# Antibody recognition of a Blautia HTH araC/xylS-type domain-containing protein

The target is an HTH araC/xylS-type domain-containing protein from Blautia.

Target sequence: MQKLFKKYEGISITEYILDIKIEAACNMLRYSDRQIQEIAEYLHYGSISHFSTAFRKKMHQSPKEYRDQNRKTVF

Starting antibody Fv, numbered sequentially along each chain: VH: EVQLVESGGGLVQPGGSLRLSCAASGFTFSSFEMHWVRQAPGKGLEWVAYIYPSSSNTYYADSVKGRFTISADTSKNTAYLQMNSLRAEDTAVYYCAREGDINNDVVAVFEYWGQGTLVTVSS VL: DIQMTQSPSSLSASVGDRVTITCRASQSISDYLAWYQQKPGKAPKLLIYSSSTLLSGVPSRFSGSRSGTDFTLTISSLQPEDFATYYCQQYDSDNTYTFGQGTKVEIK

Here is the predicted structure of the unmutated complex.
């Protein structure tokens, strides 16, 4: 908690939580085969569209577009 | 083909109850928000409620909270609006609508609409 | 609560006219605004989402734009089939959705 607050010093708790959720979403999009709906539910979004709206606000693209451009091969 | 068919509208007295149905077909029902939007005669559009069937998350406009309940039966691909304690100002055409699946994104806009069902609340 | 103030409430125009309809949001909604067309006795039809993106099959005479919290629907050359009521709708707010009050376009 302290370490993460230092990284985001000067932002609200709400903005901090959003950043953590979006970072987790990006990791799951790059490194897993989880469906977008499953990611949204795991991160406690109310629906796919609510997740997609929050994701697009931070990443400027949809979760599907991000995955298509950033998918990693896992060994 | 996406289709939405509302039913259950009619005439009801103030204080009465009515249940609307929205039968859906042509898409994976549990994956999209299902909405009710109403339009009083000669007036504009008013969003009423939505449900996300996969999680049963529900949300309501302030004007209907505590009186209306939205639900869904995924085995029947049907959304419902239970309307209790009806008032004259609830008189409207009630549309069901599905959110959008457009350009590789699920977007909270109303891409598909039914033709509506009329609810009249009058003595 | 995000309020959408739509103007004008009605207008009359001739075939071929350029028509402009505006919506103002009470707070920032980014680009999360949609436009609908509704003809008498019919359900609304989605025209534009994300403030300026036309749905497939919508004629190119329709366009949308944003300047801050002001959003504009433009019909570059009004056609007889464009006689309808137009609504804006925000979808930025979590768990709620707000429509403008509508603009009726009448042909002279």
């Amino acid at each position: 908690m302290q370490k993460l607050f230092k990284k985001y010093e000067g932002i609200s708790i709400t903005e901090y939580i959003l950043d953590i959720k979006i970072e987790a979403a990006c990791n799951m999009l790059r490194y897993s085969d989880r469906q977008i709906q499953e990611i949204a539910e795991y991160l406690h979004y109310g629906s796919i569209s609510h997740f997609s709206t929050a994701f697009r606000k931070k990443m400027h693209q949809s979760p599907k577009e991000y995955r298509d451009q950033n998918r990693k091969t896992v060994f | 083909e996406v289709q939405l068919v509302e039913s259950g509208g009619g005439l009801v007295q103030p204080g009465g109850s009515l249940r609307l149905s929205c039968a859906a077909s042509g898409f994976t029902f549990s994956s999209f928000e299902m909405h009710w939007v109403r339009q009083a005669p000669g007036k504009g559009l008013e969003w009423v409620a939505y449900i996300y069937p996969s999680s049963s998350n529900t949300y309501y406009a302030d004007s209907v909270k505590g009186r209306f309940t939205i639900s869904a039966d995924t085995s029947k691909n049907t959304a419902y609006l239970q309307m209790n304690s009806l008032r004259a100002e609830d008189t409207a055409v009630y549309y069901c609508a599905r959110e959008g699946d457009i350009n590789n994104d699920v977007v909270a806009v109303f891409e598909y609409w039914g033709q509506g069902t009329l609810v009249t609340v009058s003595s | 609560d995000i309020q959408m103030t739509q103007s004008p409430s009605s207008l009359s125009a001739s075939v071929g006219d350029r028509v402009t309809i505006t919506c103002r949001a009470s707070q920032s909604i980014s680009d999360y605004l949609a436009w609908y067309q509704q003809k008498p006795g019919k359900a609304p039809k989605l025209l534009i989402y994300s403030s300026s993106t036309l749905l497939s099959g919508v004629p190119s005479r329709f366009s949308g734009s944003r300047s801050g919290t002001d959003f504009t629907l433009t019909i570059s050359s009004l056609q007889p089939e464009d006689f309808a009521t137009y609504y804006c709708q925000q979808y930025d707010s979590d768990n709620t959705y707000t429509f403008g009050q509508g603009t009726k376009v009448e042909i002279k």

All structures and binding effects described here are predicted by computation rather than measured.

## Heavy-chain S to R at position 30, E to K at 33 and Y to K at 50

Computed binding goes down with these three mutations. In the starting design, heavy-chain E33 hydrogen-bonds to target S47, S49 and H50, heavy-chain Y50 also bonds to H50, and heavy-chain S30 grazes target Q37. The variant cannot be placed reliably, but lysine cannot accept hydrogen bonds as glutamate does, which may contribute.

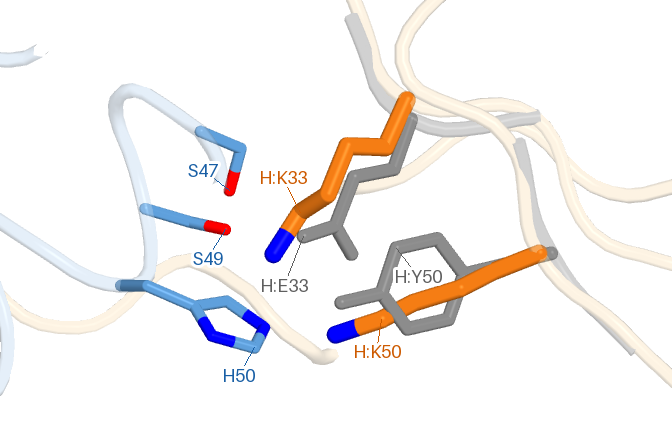
Heavy-chain E to K at 33 and Y to K at 50, overlaid on the earlier pose by target S47, S49 and H50, with old side chains gray, new ones orange and target residues blue. The close-ups each come from a single predicted structure, whose polar contacts are dashed; the text follows the consensus of the predictions, so the two can differ.

## Heavy-chain Y to F at position 52, S to K at 55 and N to F at 57

This combination is predicted to be deleterious. Heavy-chain Y52 and N57 originally hydrogen-bond to target Q37 and the G46 backbone, respectively, while heavy-chain S55 brushes G46. The new pose is uncertain, though neither phenylalanine has a polar group to preserve those bonds.

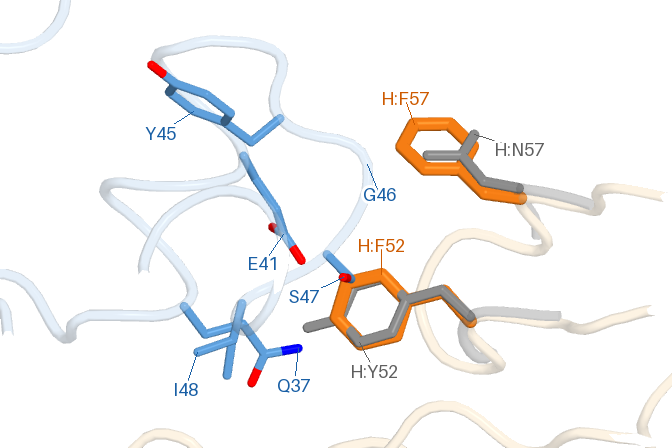
Heavy-chain Y to F at 52 and N to F at 57, overlaid on the earlier pose by target Q37, G46 and S47.

## Heavy-chain A to Q at position 108; light-chain Y to P at 32 and S to D at 93

Computed binding goes up, and this variant becomes the running best. Where heavy-chain A108 scarcely reaches target S49, glutamine rests against S49 and H50 and hydrogen-bonds to T53. Light-chain D93 forms a salt bridge with target K57, where serine has no lasting contact. Light-chain P32, however, gives up the tyrosine's packing against target T53, R56 and K57. The gains plausibly outweigh that loss, but no single mutation can take the credit.

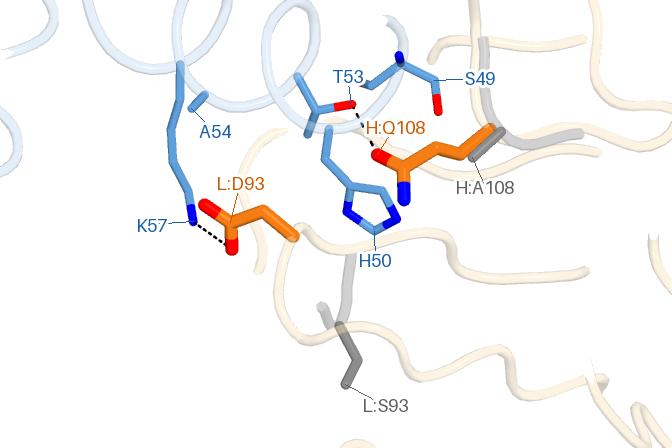
Heavy-chain A to Q at 108 and light-chain S to D at 93, with target S49, H50, T53 and K57.

## Heavy-chain E to Q at position 99 and D to S at 105

The pair is predicted to be strongly deleterious. In the running best, heavy-chain E99 hydrogen-bonds to target S49, while heavy-chain D105 bonds to target S52 and forms a salt bridge with R56. Removing both carboxylates may unsettle this loop's attachment, although no dependable pose shows how.

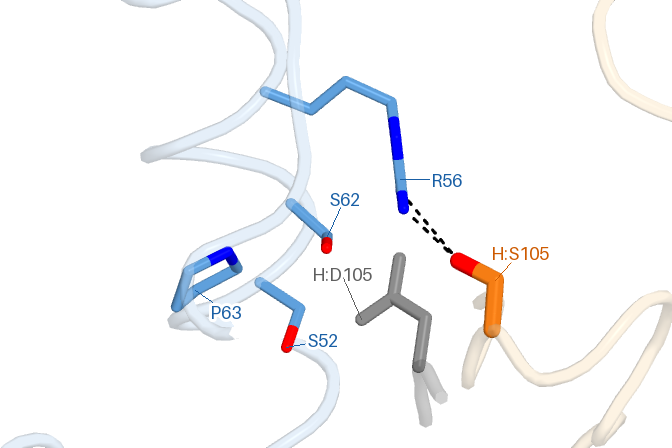
Heavy-chain D to S at 105, near target S52, R56 and S62.

## Heavy-chain Y to T at position 50

This mutation alone sends computed binding sharply down and leaves the pose unresolved. Heavy-chain Y50 both lies against target H50 and hydrogen-bonds to it. Threonine retains a hydroxyl but is probably too short to do either job.

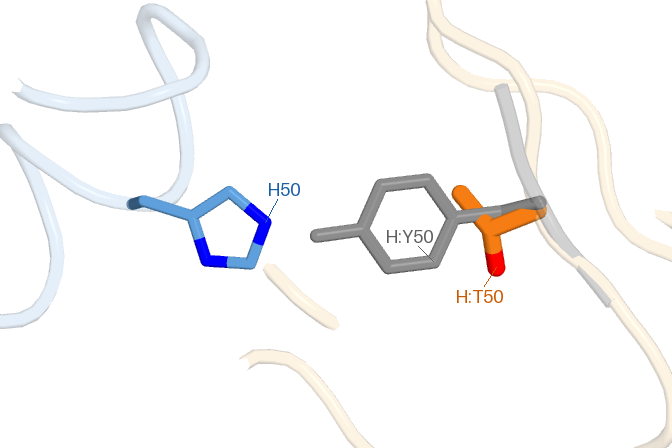
Heavy-chain Y to T at 50, beside target H50.

## Heavy-chain S to N at position 31 and Y to F at 50

The predicted effect is strongly deleterious, with no reliable placement. Heavy-chain S31 only skims target Q37 and I48. Phenylalanine keeps the ring of heavy-chain Y50 but lacks the hydroxyl that bonds to target H50. Together with the threonine result, this suggests that both ring and hydroxyl matter, although the asparagine may share the blame.

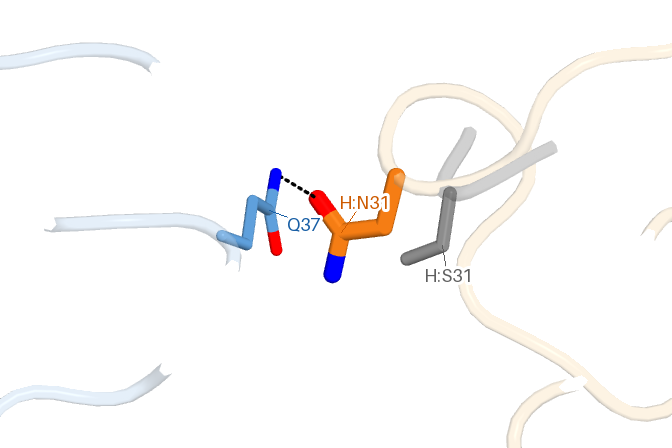
Heavy-chain S to N at 31, beside target Q37.

## Heavy-chain Y to N at position 50 and D to N at 105; light-chain S to G at 30

Computed binding goes down steeply. The mutations remove the ring against target H50, the charge paired with target R56 and the small side chain touching target K57. Any of these losses could matter, and the variant's pose is too uncertain to interpret.

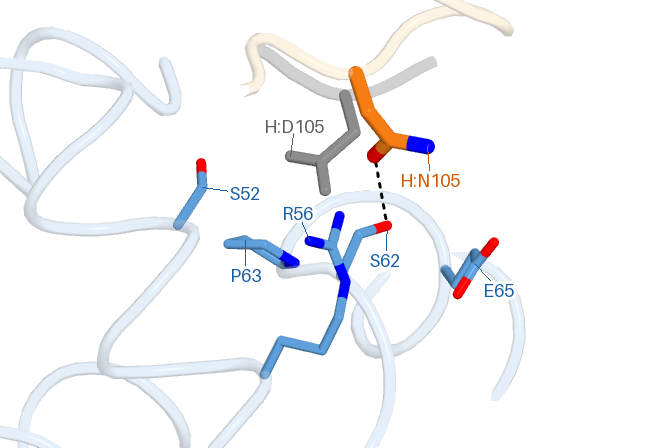
Heavy-chain D to N at 105, near target S52, R56, S62 and E65.

## Heavy-chain N to Q at position 104

Lengthening this amide is predicted to be beneficial, and the mutation joins the running best. Both side chains lie against target K64, while a hydrogen bond between light-chain N95 and target H50 disappears. These contacts do not explain the gain.

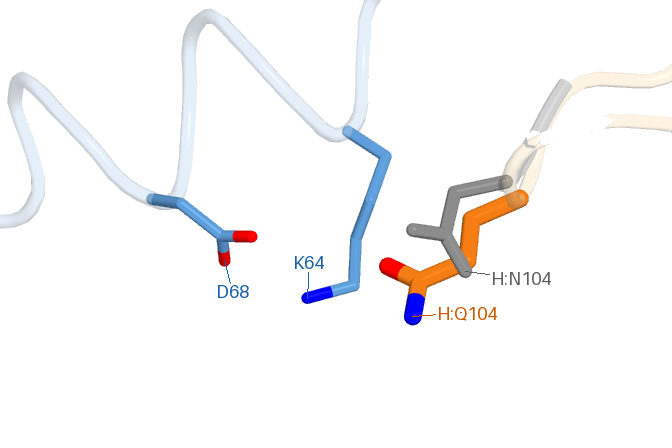
Heavy-chain N to Q at 104, with target K64 and D68.

## Heavy-chain S to D at position 31 and S to N at 55

These mutations are predicted to be roughly neutral and are not kept. Heavy-chain D31 preserves serine's hydrogen bond to target Q37 and adds packing. Heavy-chain N55 turns a glancing contact with target G46 into a backbone hydrogen bond. The cost of taking polar groups out of water may offset the added contacts.

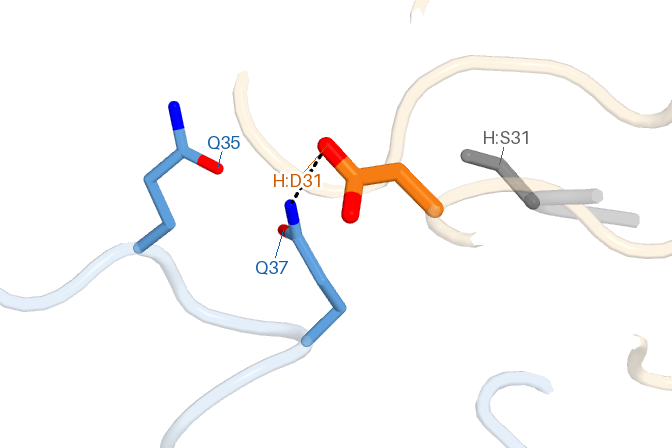
Heavy-chain S to D at 31, with target Q35 and Q37.

## Light-chain P to Y at position 32 and D to Y at 94

With the two tyrosines, computed binding goes up, and both enter the running best. Neither outgoing residue touches the target consistently. The restored light-chain Y32 now leans on target R56, and light-chain Y94 covers target S49, H50 and T53. Elsewhere, heavy-chain Y52 gains a hydrogen bond to target E41. Broad rings appear to suit this helical surface, though their separate contributions are unresolved here.

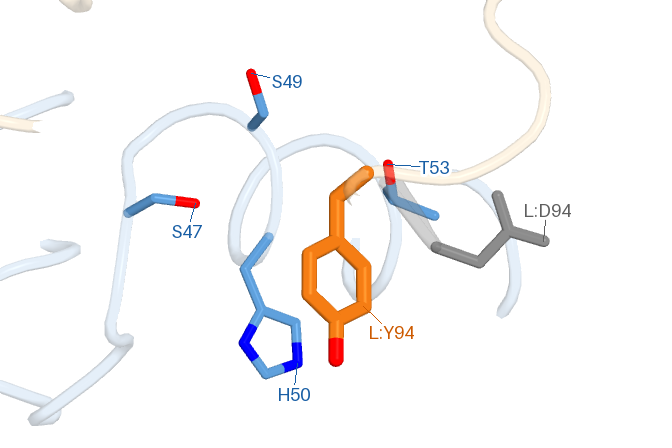
Light-chain D to Y at 94, with the old binder overlaid on the new pose by target S49, H50 and T53.

## Light-chain Y to L at position 94

Leucine is predicted to be deleterious. It meets the same target S49, H50 and T53, but nearby contacts rearrange: heavy-chain Y59 shifts from target S47 to H50, and light-chain D92 trades its backbone hydrogen bond to target R56 for a salt bridge. A flat ring probably fits this patch better than a branched side chain.

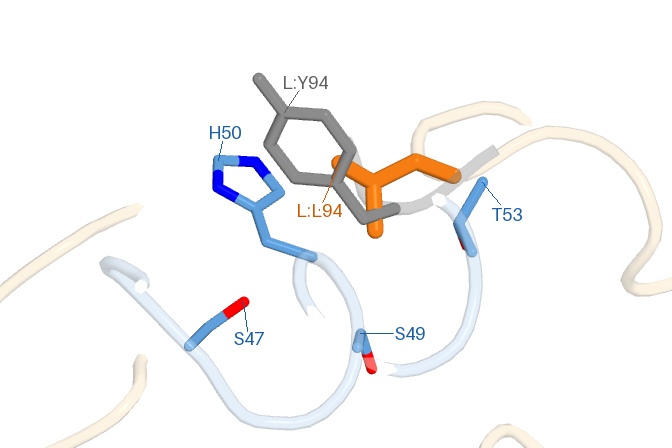
Light-chain Y to L at 94, against target S49, H50 and T53.

## Heavy-chain E to L at position 33 and Y to T at 59

Computed binding goes far down, and no trustworthy pose emerges. In the running best, heavy-chain E33 hydrogen-bonds to target S47 and S49 and to the backbone of I48 and S49, while heavy-chain Y59 rests on S47. Carboxylates suit the exposed backbone NH groups at the start of a helix. Leucine cannot satisfy them, a likely cost that is not separable from losing the ring.

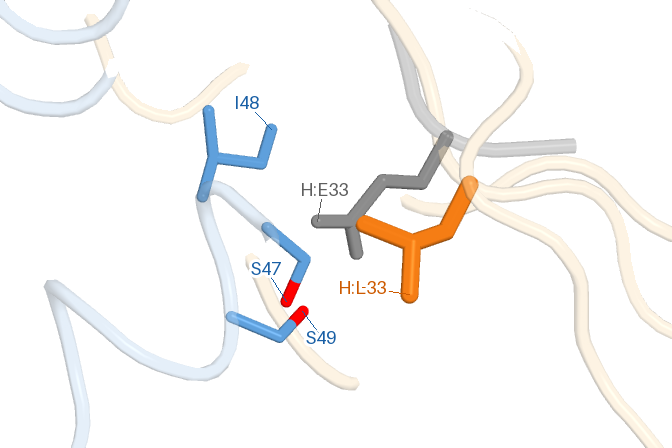
Heavy-chain E to L at 33, near target S47, I48 and S49.

## Heavy-chain D to E at position 105

This mutation is predicted to be strongly deleterious despite conserving charge. By now heavy-chain D105 hydrogen-bonds to target S62, touches K64 and sits near the like-charged E65, and glutamate does the same. Packing elsewhere shifts, with losses at target I36 and S47. The extra length may disturb the fit, but the local contacts do not explain so large a drop.

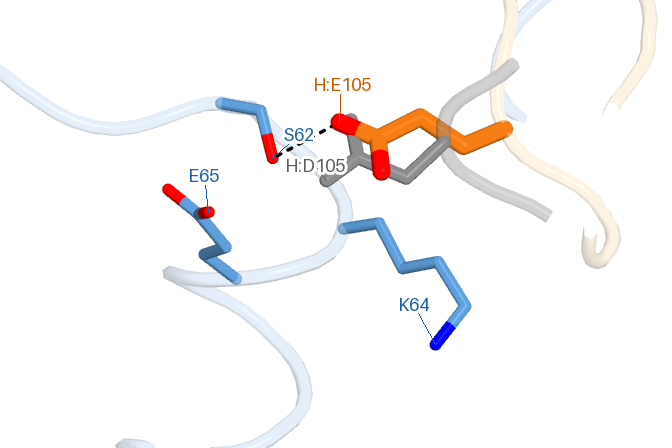
Heavy-chain D to E at 105, with target S62, K64 and E65.

## Heavy-chain N to S at position 103; light-chain Y to L at 94

Together these take computed binding sharply down. Heavy-chain N103 nestles against target Q35 and I36 and hydrogen-bonds to Q37 and the I36 backbone, whereas serine merely brushes I36 and K64. Light-chain L94 keeps the tyrosine's packing partners. Because leucine alone costs less, losing the asparagine's bonds probably adds to the damage.

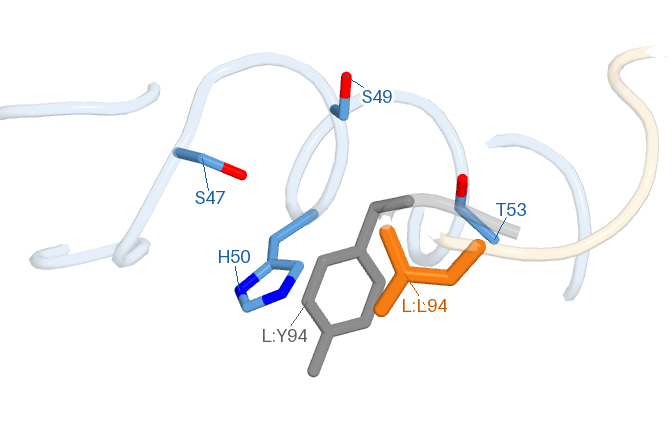
Light-chain Y to L at 94, with target S47, S49, H50 and T53.

## Heavy-chain Y to I at position 59 and N to T at 103; light-chain Y to L at 94

This variant is predicted to be strongly deleterious, and the running best stands. It removes the ring on target S47, the amide bonded to target I36 and Q37, and the ring over target S49, H50 and T53. Its pose is uncertain, but the outcome agrees with earlier losses at these positions.

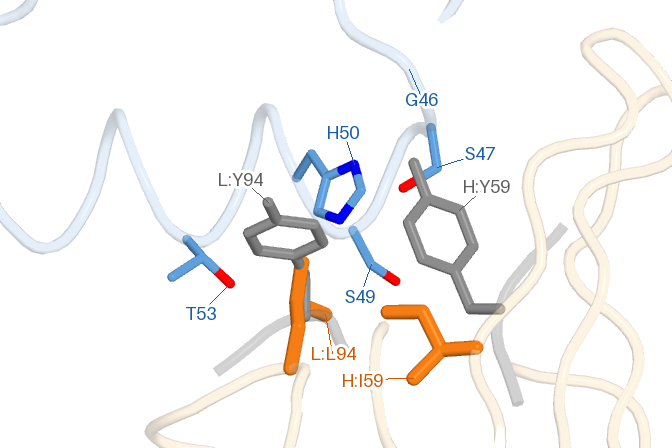
Light-chain Y to L at 94 and heavy-chain Y to I at 59, near target S47, S49, H50 and T53.

## The final design and what the target favors

The overall best design: VH: EVQLVESGGGLVQPGGSLRLSCAASGFTFSSFEMHWVRQAPGKGLEWVAYIYPSSSNTYYADSVKGRFTISADTSKNTAYLQMNSLRAEDTAVYYCAREGDINQDVVQVFEYWGQGTLVTVSS VL: DIQMTQSPSSLSASVGDRVTITCRASQSISDYLAWYQQKPGKAPKLLIYSSSTLLSGVPSRFSGSRSGTDFTLTISSLQPEDFATYYCQQYDDYNTYTFGQGTKVEIK

Its computed binding is far above that of the start. It carries heavy-chain N to Q at 104 and A to Q at 108, plus light-chain S to D at 93 and D to Y at 94. In its confidently modelled complex, neither heavy-chain Q104 nor light-chain D93 retains a steady target contact.

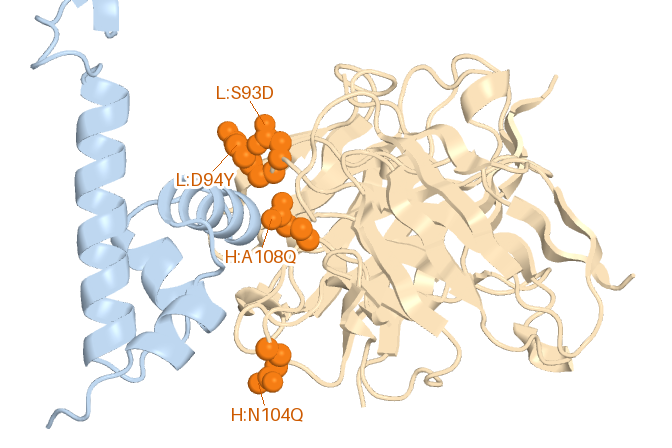
The final complex, with the target pale blue, the binder pale orange and side chains that differ from the start as orange spheres.

The predictions favor a polar core around target S47 to S49, with carboxylates at heavy-chain 33 and 99 and tyrosine at heavy-chain 50. Along the adjoining target helix, they favor an aromatic ring at light-chain 94, accompanied by heavy-chain Q108 bonding to S52, T53 and R56, and light-chain Y32 and D92 meeting the basic R56 and K57 patch.

At the flanks, they favor heavy-chain N103 for target I36 and Q37, the short heavy-chain D105 for target S62, and hydrogen-bonding groups at heavy-chain 52 and 57 for target E41 and G46. They argue against putting lysines in the core, stripping its polar groups, replacing contact tyrosines with smaller residues or lengthening heavy-chain D105.